The target is a bacterial anti-sigma factor antagonist, or one domain of such a protein. Its site is largely helical, with exposed nonpolar side chains bordered by polar and charged ones.

Target sequence: MALTVNIENKGKEAFITLAGQLDSAAAPSFRDAVDQVFAQPEKPEKLIIIMNDLEYMASAGLRCLVFAKQKAGATVPIVLSGVTEEVYETIEMTGFHHSVEIVENYASNA

Starting binder, a 79-residue minibinder: SEEEEEEEEEFDEEMERRFEEAVRDAESYKEDEEISRNPNRRQLLEIFEEALRPARERGTRRAMELLLAIYEGFLEALA

Predicted starting complex, target first:
Amino acid sequence: MALTVNIENKGKEAFITLAGQLDSAAAPSFRDAVDQVFAQPEKPEKLIIIMNDLEYMASAGLRCLVFAKQKAGATVPIVLSGVTEEVYETIEMTGFHHSVEIVENYASNA
Amino acid sequence: SEEEEEEEEEFDEEMERRFEEAVRDAESYKEDEEISRNPNRRQLLEIFEEALRPARERGTRRAMELLLAIYEGFLEALA
């Protein structure tokens, strides 16, 4: 299954939704979405990456998450929401889970 | 099957070289004042350094592959 990437802003929070398989061929699509979020005139206060339907993430996807950290800098936290067990194991293996917030179901304070 | 084993060995040797390069670079970057002075770059270096330990401890092809992805992301960020 190919990767689907969607961007949505909700107030000062930016959301990137990933669905399908994030392999080496799909990695540029995710990277482009991160670029688009941070190229906006108003930078988000938080980046939320929705991963409920993300079935798989190759090492190239982890490289994109590092790129996301670079763009966010020290001031914009990154939240990974709905991370599947397999994807979580990939993230945890490198300790990267300490550099983001991981939640089961991200809800704006509503 | 001998051909597959030879290709796998060559890939593993290359990955080991890249891993050793990443370890040396991490030690060098730790002393780099331009990186340590910049909070954003310091954060990226910490991410890279944190990935080194589990990659070394596990010693698996996958752990090294994931470390190298983080390393390359860090290098790209410095460019």

The binder's third helix lies along target K69, M93, T94 and H98, and its fourth along target S59, L62, R63 and V66. Nothing here has been made or assayed, so all structures and outcomes are computed. Each mutant is built on, and compared with, the best design so far, called the working design.

## Mutant 1: P54→E and I70→V

Together, P54→E and I70→V give a large predicted loss. In the starting complex, binder P54 rests against target M93 and T94, while binder I70 fits among target L62, V66 and T94. The mutant cannot be placed reliably on the target. Valine is one carbon shorter than isoleucine and may underfill this nonpolar patch, but the pair does not show which change is responsible.

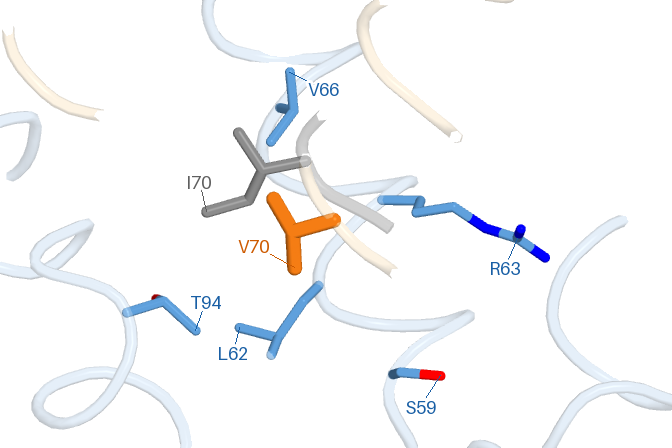
Binder I70→V near target L62, V66 and T94, with the old side chain gray, the new one orange and target residues blue. Only one of the repeated predictions is pictured each time, with dashes for its possible hydrogen bonds; a bond that most other predictions lack is treated as absent in the text.

## Mutant 2: L44→M and L67→I

The mutant carrying L44→M and L67→I is far inferior by the score. Binder L44, in the third helix, lies against target K69 and Q70, whereas L67, in the fourth, only grazes target T94. No dependable complex emerges. Both changes keep nonpolar character but alter shape, which could disturb either the interface or the fit between the binder's helices.

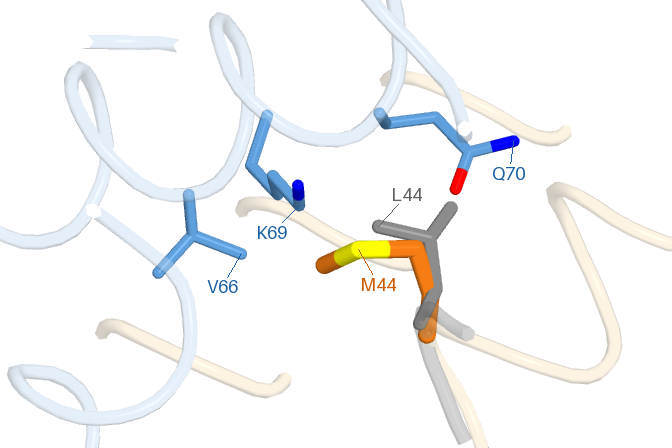
Binder L44→M beside target V66, K69 and Q70.

## Mutant 3: S36→R and E72→D

With S36→R and E72→D, the binder is predicted to bind more tightly, and this becomes the working design. Binder position 36, in the second helix, has no lasting target contact as either residue. Position 72 lies against target R63 before and after, so aspartate keeps a negative charge near that arginine on a shorter side chain. The contacts do not explain the gain, and neither change can be credited alone.

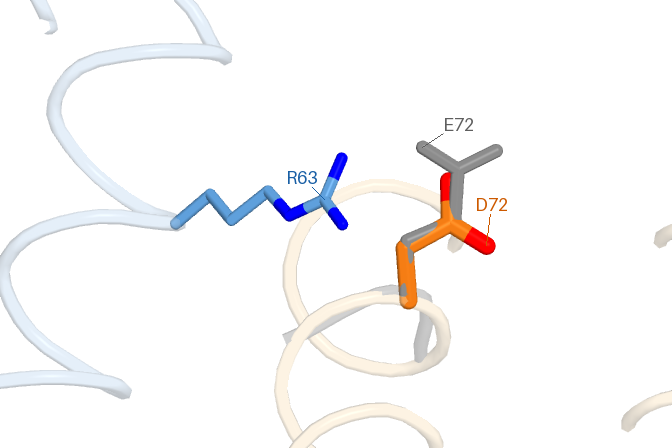
Binder E72→D beside target R63.

## Mutant 4: A63→V

A63→V brings a large predicted loss. Binder A63, in the fourth helix, sits against target M93. Valine does not maintain that contact, and binder R58 also loses touch with M93. A branched side chain probably crowds a space suited to a methyl group, and valine is also less favorable in a helix.

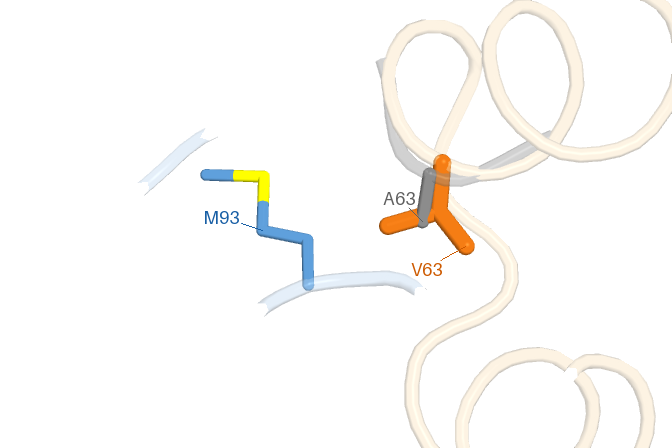
Binder A63→V beside target M93.

## Mutant 5: I47→M and R58→L

Combining I47→M with R58→L yields a binder predicted to bind much more weakly. Both positions are in the third helix: binder I47 nestles among target K69, F96 and S99, and R58 lies against target M93. The mutant's placement is too uncertain to describe new contacts. Flexible methionine may fill the isoleucine's niche poorly, or leucine may lack the arginine's reach.

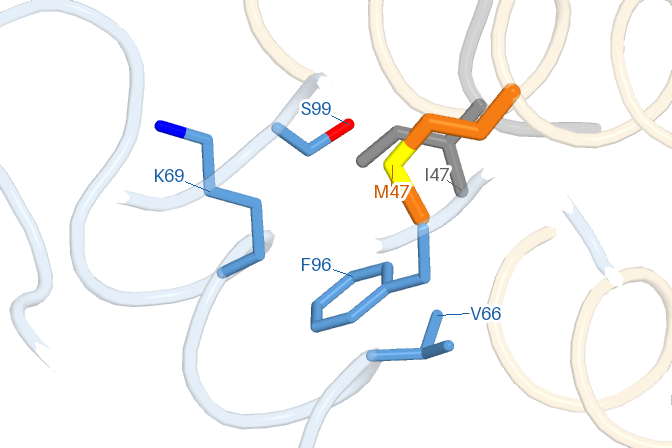
Binder I47→M among target V66, K69, F96 and S99.

## Mutant 6: L66→A

L66→A leaves the score essentially unchanged, and the working design keeps its leucine. Binder L66 spans target S59, L62, T90, M93 and T94, whereas alanine only brushes this surface and no longer reaches T90. Binder E65 also loses its contact with target S59, and binder I70 its contact with target L62. The contacts do not explain this tolerance: a residue can touch much of the site without being essential to the prediction.

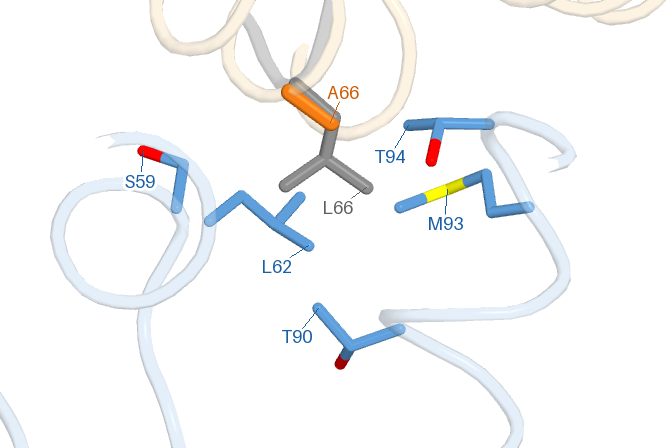
Binder L66→A facing target S59, L62, T90, M93 and T94.

## Mutant 7: A51→P and G73→A

A large predicted loss follows A51→P and G73→A. Binder A51 meets target T94 in the starting complex, and binder G73 skims target R63 and V66. No credible arrangement is found for the mutant. Proline lacks a backbone amide hydrogen and could distort the third helix, while an added methyl group at 73 could obstruct the fourth helix's close approach.

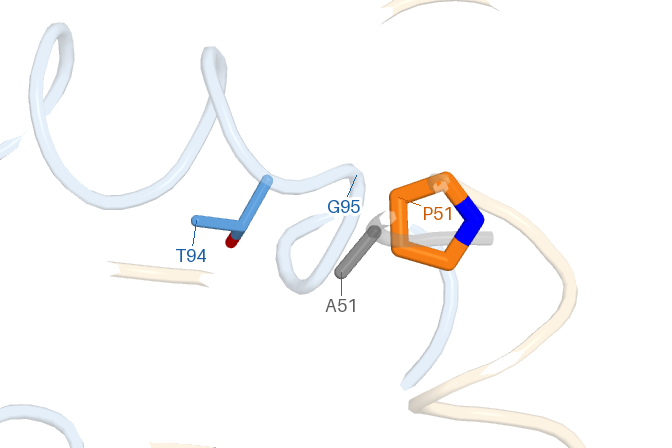
Binder A51→P near target T94 and G95.

## Mutant 8: F74→M and E76→M

By the score, F74→M with E76→M is far inferior. Binder position 74 makes only glancing contact with target V66 as either residue. Binder E76 forms salt bridges with target R31 and R63; methionine lies against both and reaches target F67, but cannot pair with their charges.

Binder E65 gains a hydrogen bond to target S59, while binder Q43 and L44 lose their hold on target K69. The missing salt bridges are a plausible cause, although removing the ring of binder F74 may also matter.

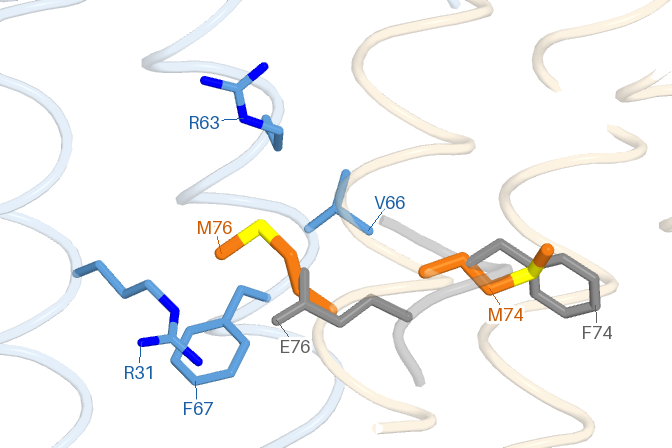
Binder E76→M and F74→M near target R31, R63, V66 and F67.

## Mutant 9: E50→Q and L66→I

E50→Q and L66→I together are predicted to weaken binding greatly. Binder E50 hydrogen-bonds to target H98, whereas glutamine only brushes that region. Binder I66 retains target L62, M93 and T94 but loses S59 and T90. The hydrogen bond from binder Q43 to target K69 disappears too.

Since alanine is tolerated at 66, lost contact there is an unlikely explanation by itself. Isoleucine's branching next to the backbone may fit poorly, or the glutamine may contribute.

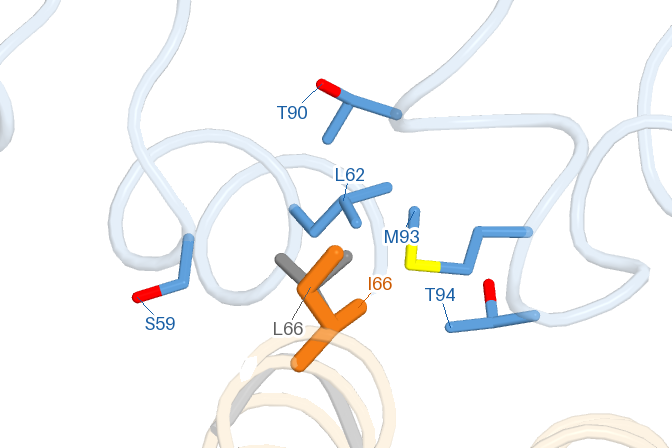
Binder L66→I facing target S59, L62, T90, M93 and T94.

## Mutant 10: P54→E

On its own, P54→E gives a predicted gain and joins the working design. Binder E54 keeps the proline's contact with target T94 and gives up that with M93, while binder R58 gains a hydrogen bond to the backbone of target M93. Removing proline may let the third helix settle so that the arginine can reach. The result also points to I70→V as the likely liability in mutant 1, although the background now differs.

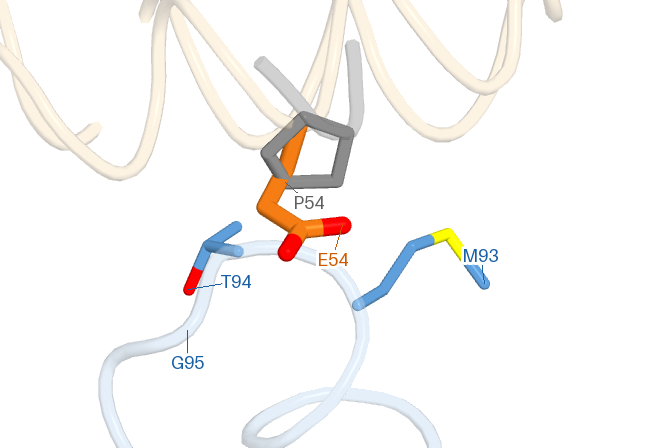
Binder P54→E near target M93, T94 and G95.

## Mutant 11: A69→G

The single change A69→G is far inferior by the score. Binder A69 rests on target S59, while glycine only skims S59 and R63. Contacts appear elsewhere, including binder I70 with target R63 and binder F74 with target V66, but binder Q43 and L44 disengage from target K69. Losing the methyl group probably loosens both the local fit and the fourth helix, shifting the binder on the site.

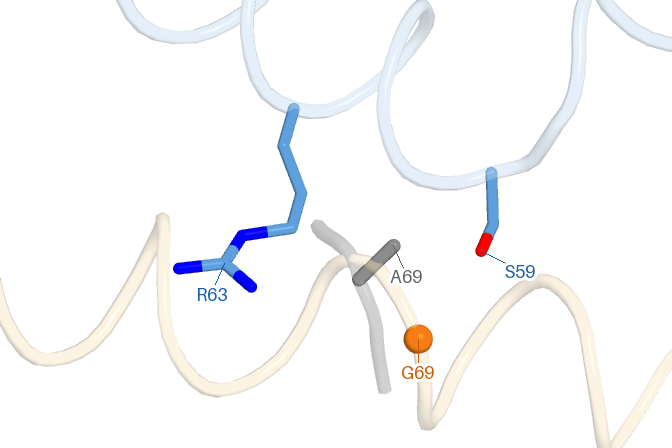
Binder A69→G beside target S59 and R63.

## Mutant 12: Q43→E and A69→G

Pairing Q43→E with A69→G produces a large predicted loss. In the working design, binder Q43 hydrogen-bonds to target K69 and binder A69 meets target S59. Glutamate could in principle form a salt bridge with the lysine, but no trustworthy complex supports that. The glycine is costly by itself, so the glutamate's own effect remains unknown.

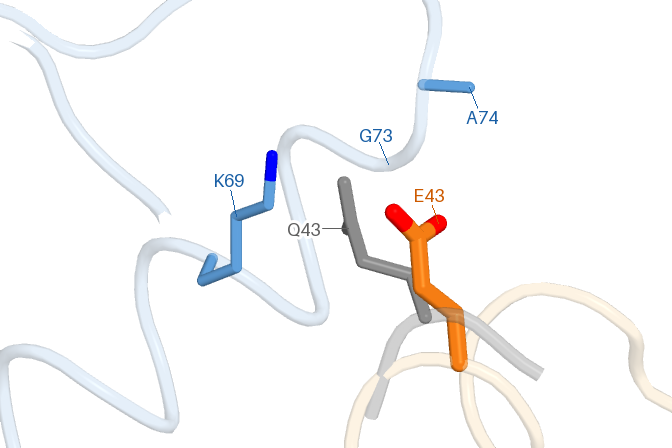
Binder Q43→E near target K69, G73 and A74.

## Mutant 13: E65→Q and A69→G

With E65→Q and A69→G, the binder is predicted to bind far more weakly. Binder E65 and A69, one helical turn apart, both lie against target S59, and both replacements make only faint contact with it. The glycine could account for the loss, and removing the charge at 65 does not rescue it.

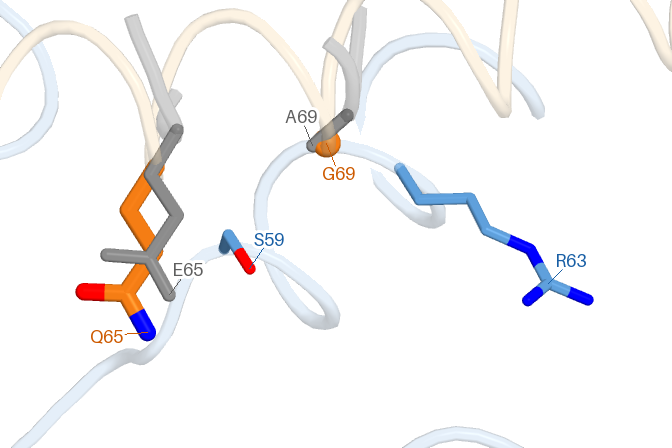
Binder A69→G and E65→Q near target S59 and R63.

## Mutant 14: R58→Y and A69→G

R58→Y with A69→G is far inferior by the score. The changes remove the arginine that bonds to the backbone of target M93 and the methyl group against target S59, and the mutant's position on the target is unresolved. With glycine again at 69, this says little about tyrosine at 58.

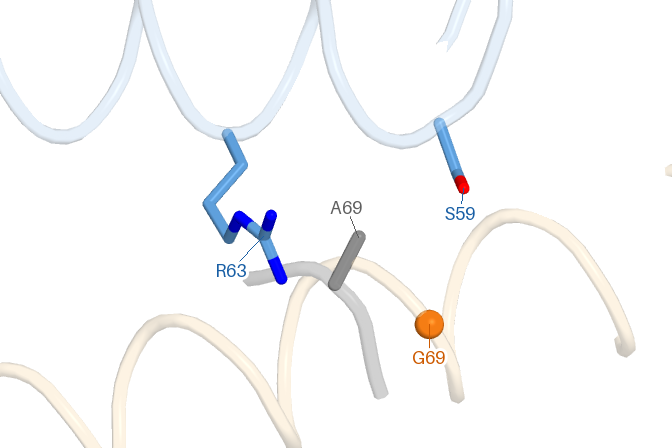
Binder A69→G beside target S59 and R63.

## Mutant 15: E50→R and R58→Y

E50→R and R58→Y score about level with the working design and are not adopted. Binder R50 still lies against target G95 and H98, and Y58 against target M93, but the hydrogen bonds to H98 and the M93 backbone are gone. Neither bond appears indispensable, perhaps because these large side chains preserve surface contact. This also makes glycine the likelier cause of the loss in mutant 14.

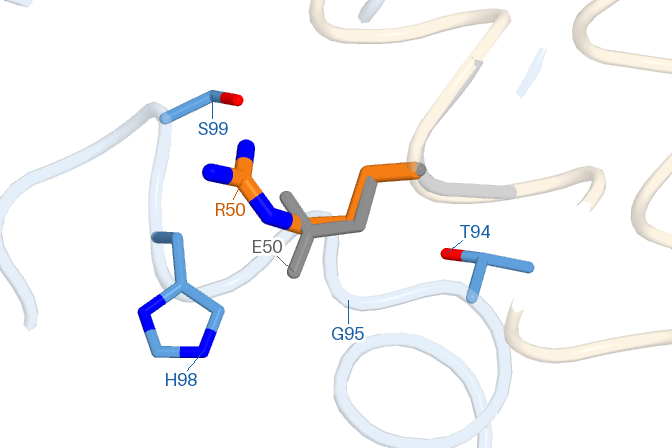
Binder E50→R near target T94, G95, H98 and S99.

## Mutant 16: E16→Q and L52→V

E16→Q and L52→V make no appreciable predicted difference, so the working design stands. Binder position 16, in the first helix, and position 52, in the third, have no persistent target contact before or after. That fits the neutral result.

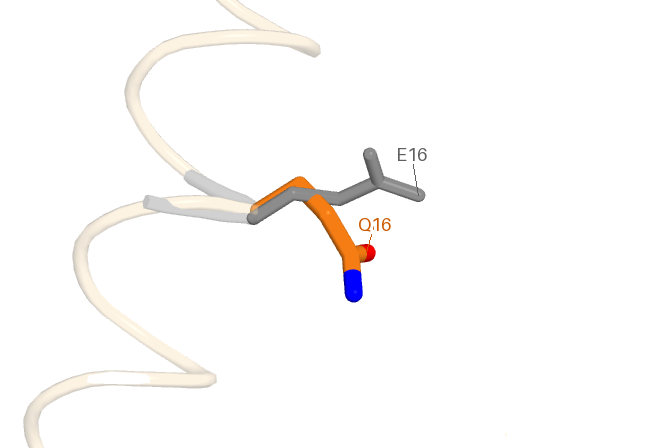
Binder E16→Q, with no target residue close enough to be drawn.

## The final design

The best design is mutant 10, which carries S36→R, P54→E and E72→D. It is far superior to the start by the score, and its interface is predicted with confidence.

Final sequence: SEEEEEEEEEFDEEMERRFEEAVRDAESYKEDEEIRRNPNRRQLLEIFEEALREARERGTRRAMELLLAIYDGFLEALA

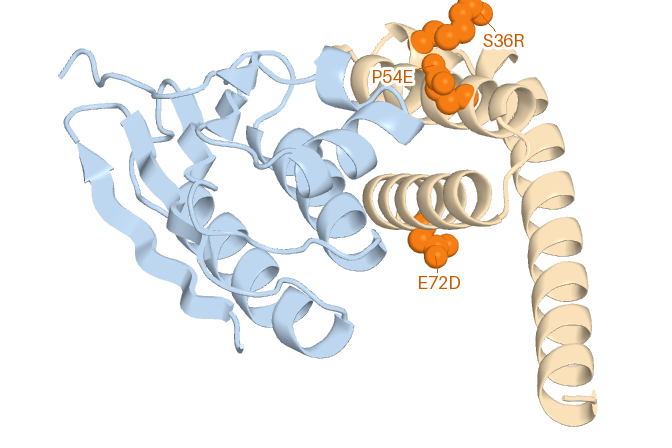
The final complex, with the target pale blue, the binder pale orange and side chains that differ from the start as orange spheres.

## What this target wants from a binder

The predictions favor two helices fitted closely to the site, with alanine at binder 63 against target M93 and at binder 69 against target S59. Glutamate is preferred to proline at binder 54, beside target T94. These preferences are the clearest, since each rests on a single change.

Paired changes suggest, less firmly, keeping binder I70 against target L62, V66 and T94, I47 against target F96, and L44 against target K69 and Q70. They also favor acidic side chains at binder 72 and 76, facing the target's arginines. Binder Q43 bonds to target K69, a link missing from several inferior mutants. There is more latitude at binder 66, which accepts alanine, and at 50 and 58, which accept arginine and tyrosine together.

The predictions argue against valine at binder 63 and glycine at 69. More tentatively, they discourage valine at 70, proline at 51, isoleucine at 66 and loss of the charge at 76.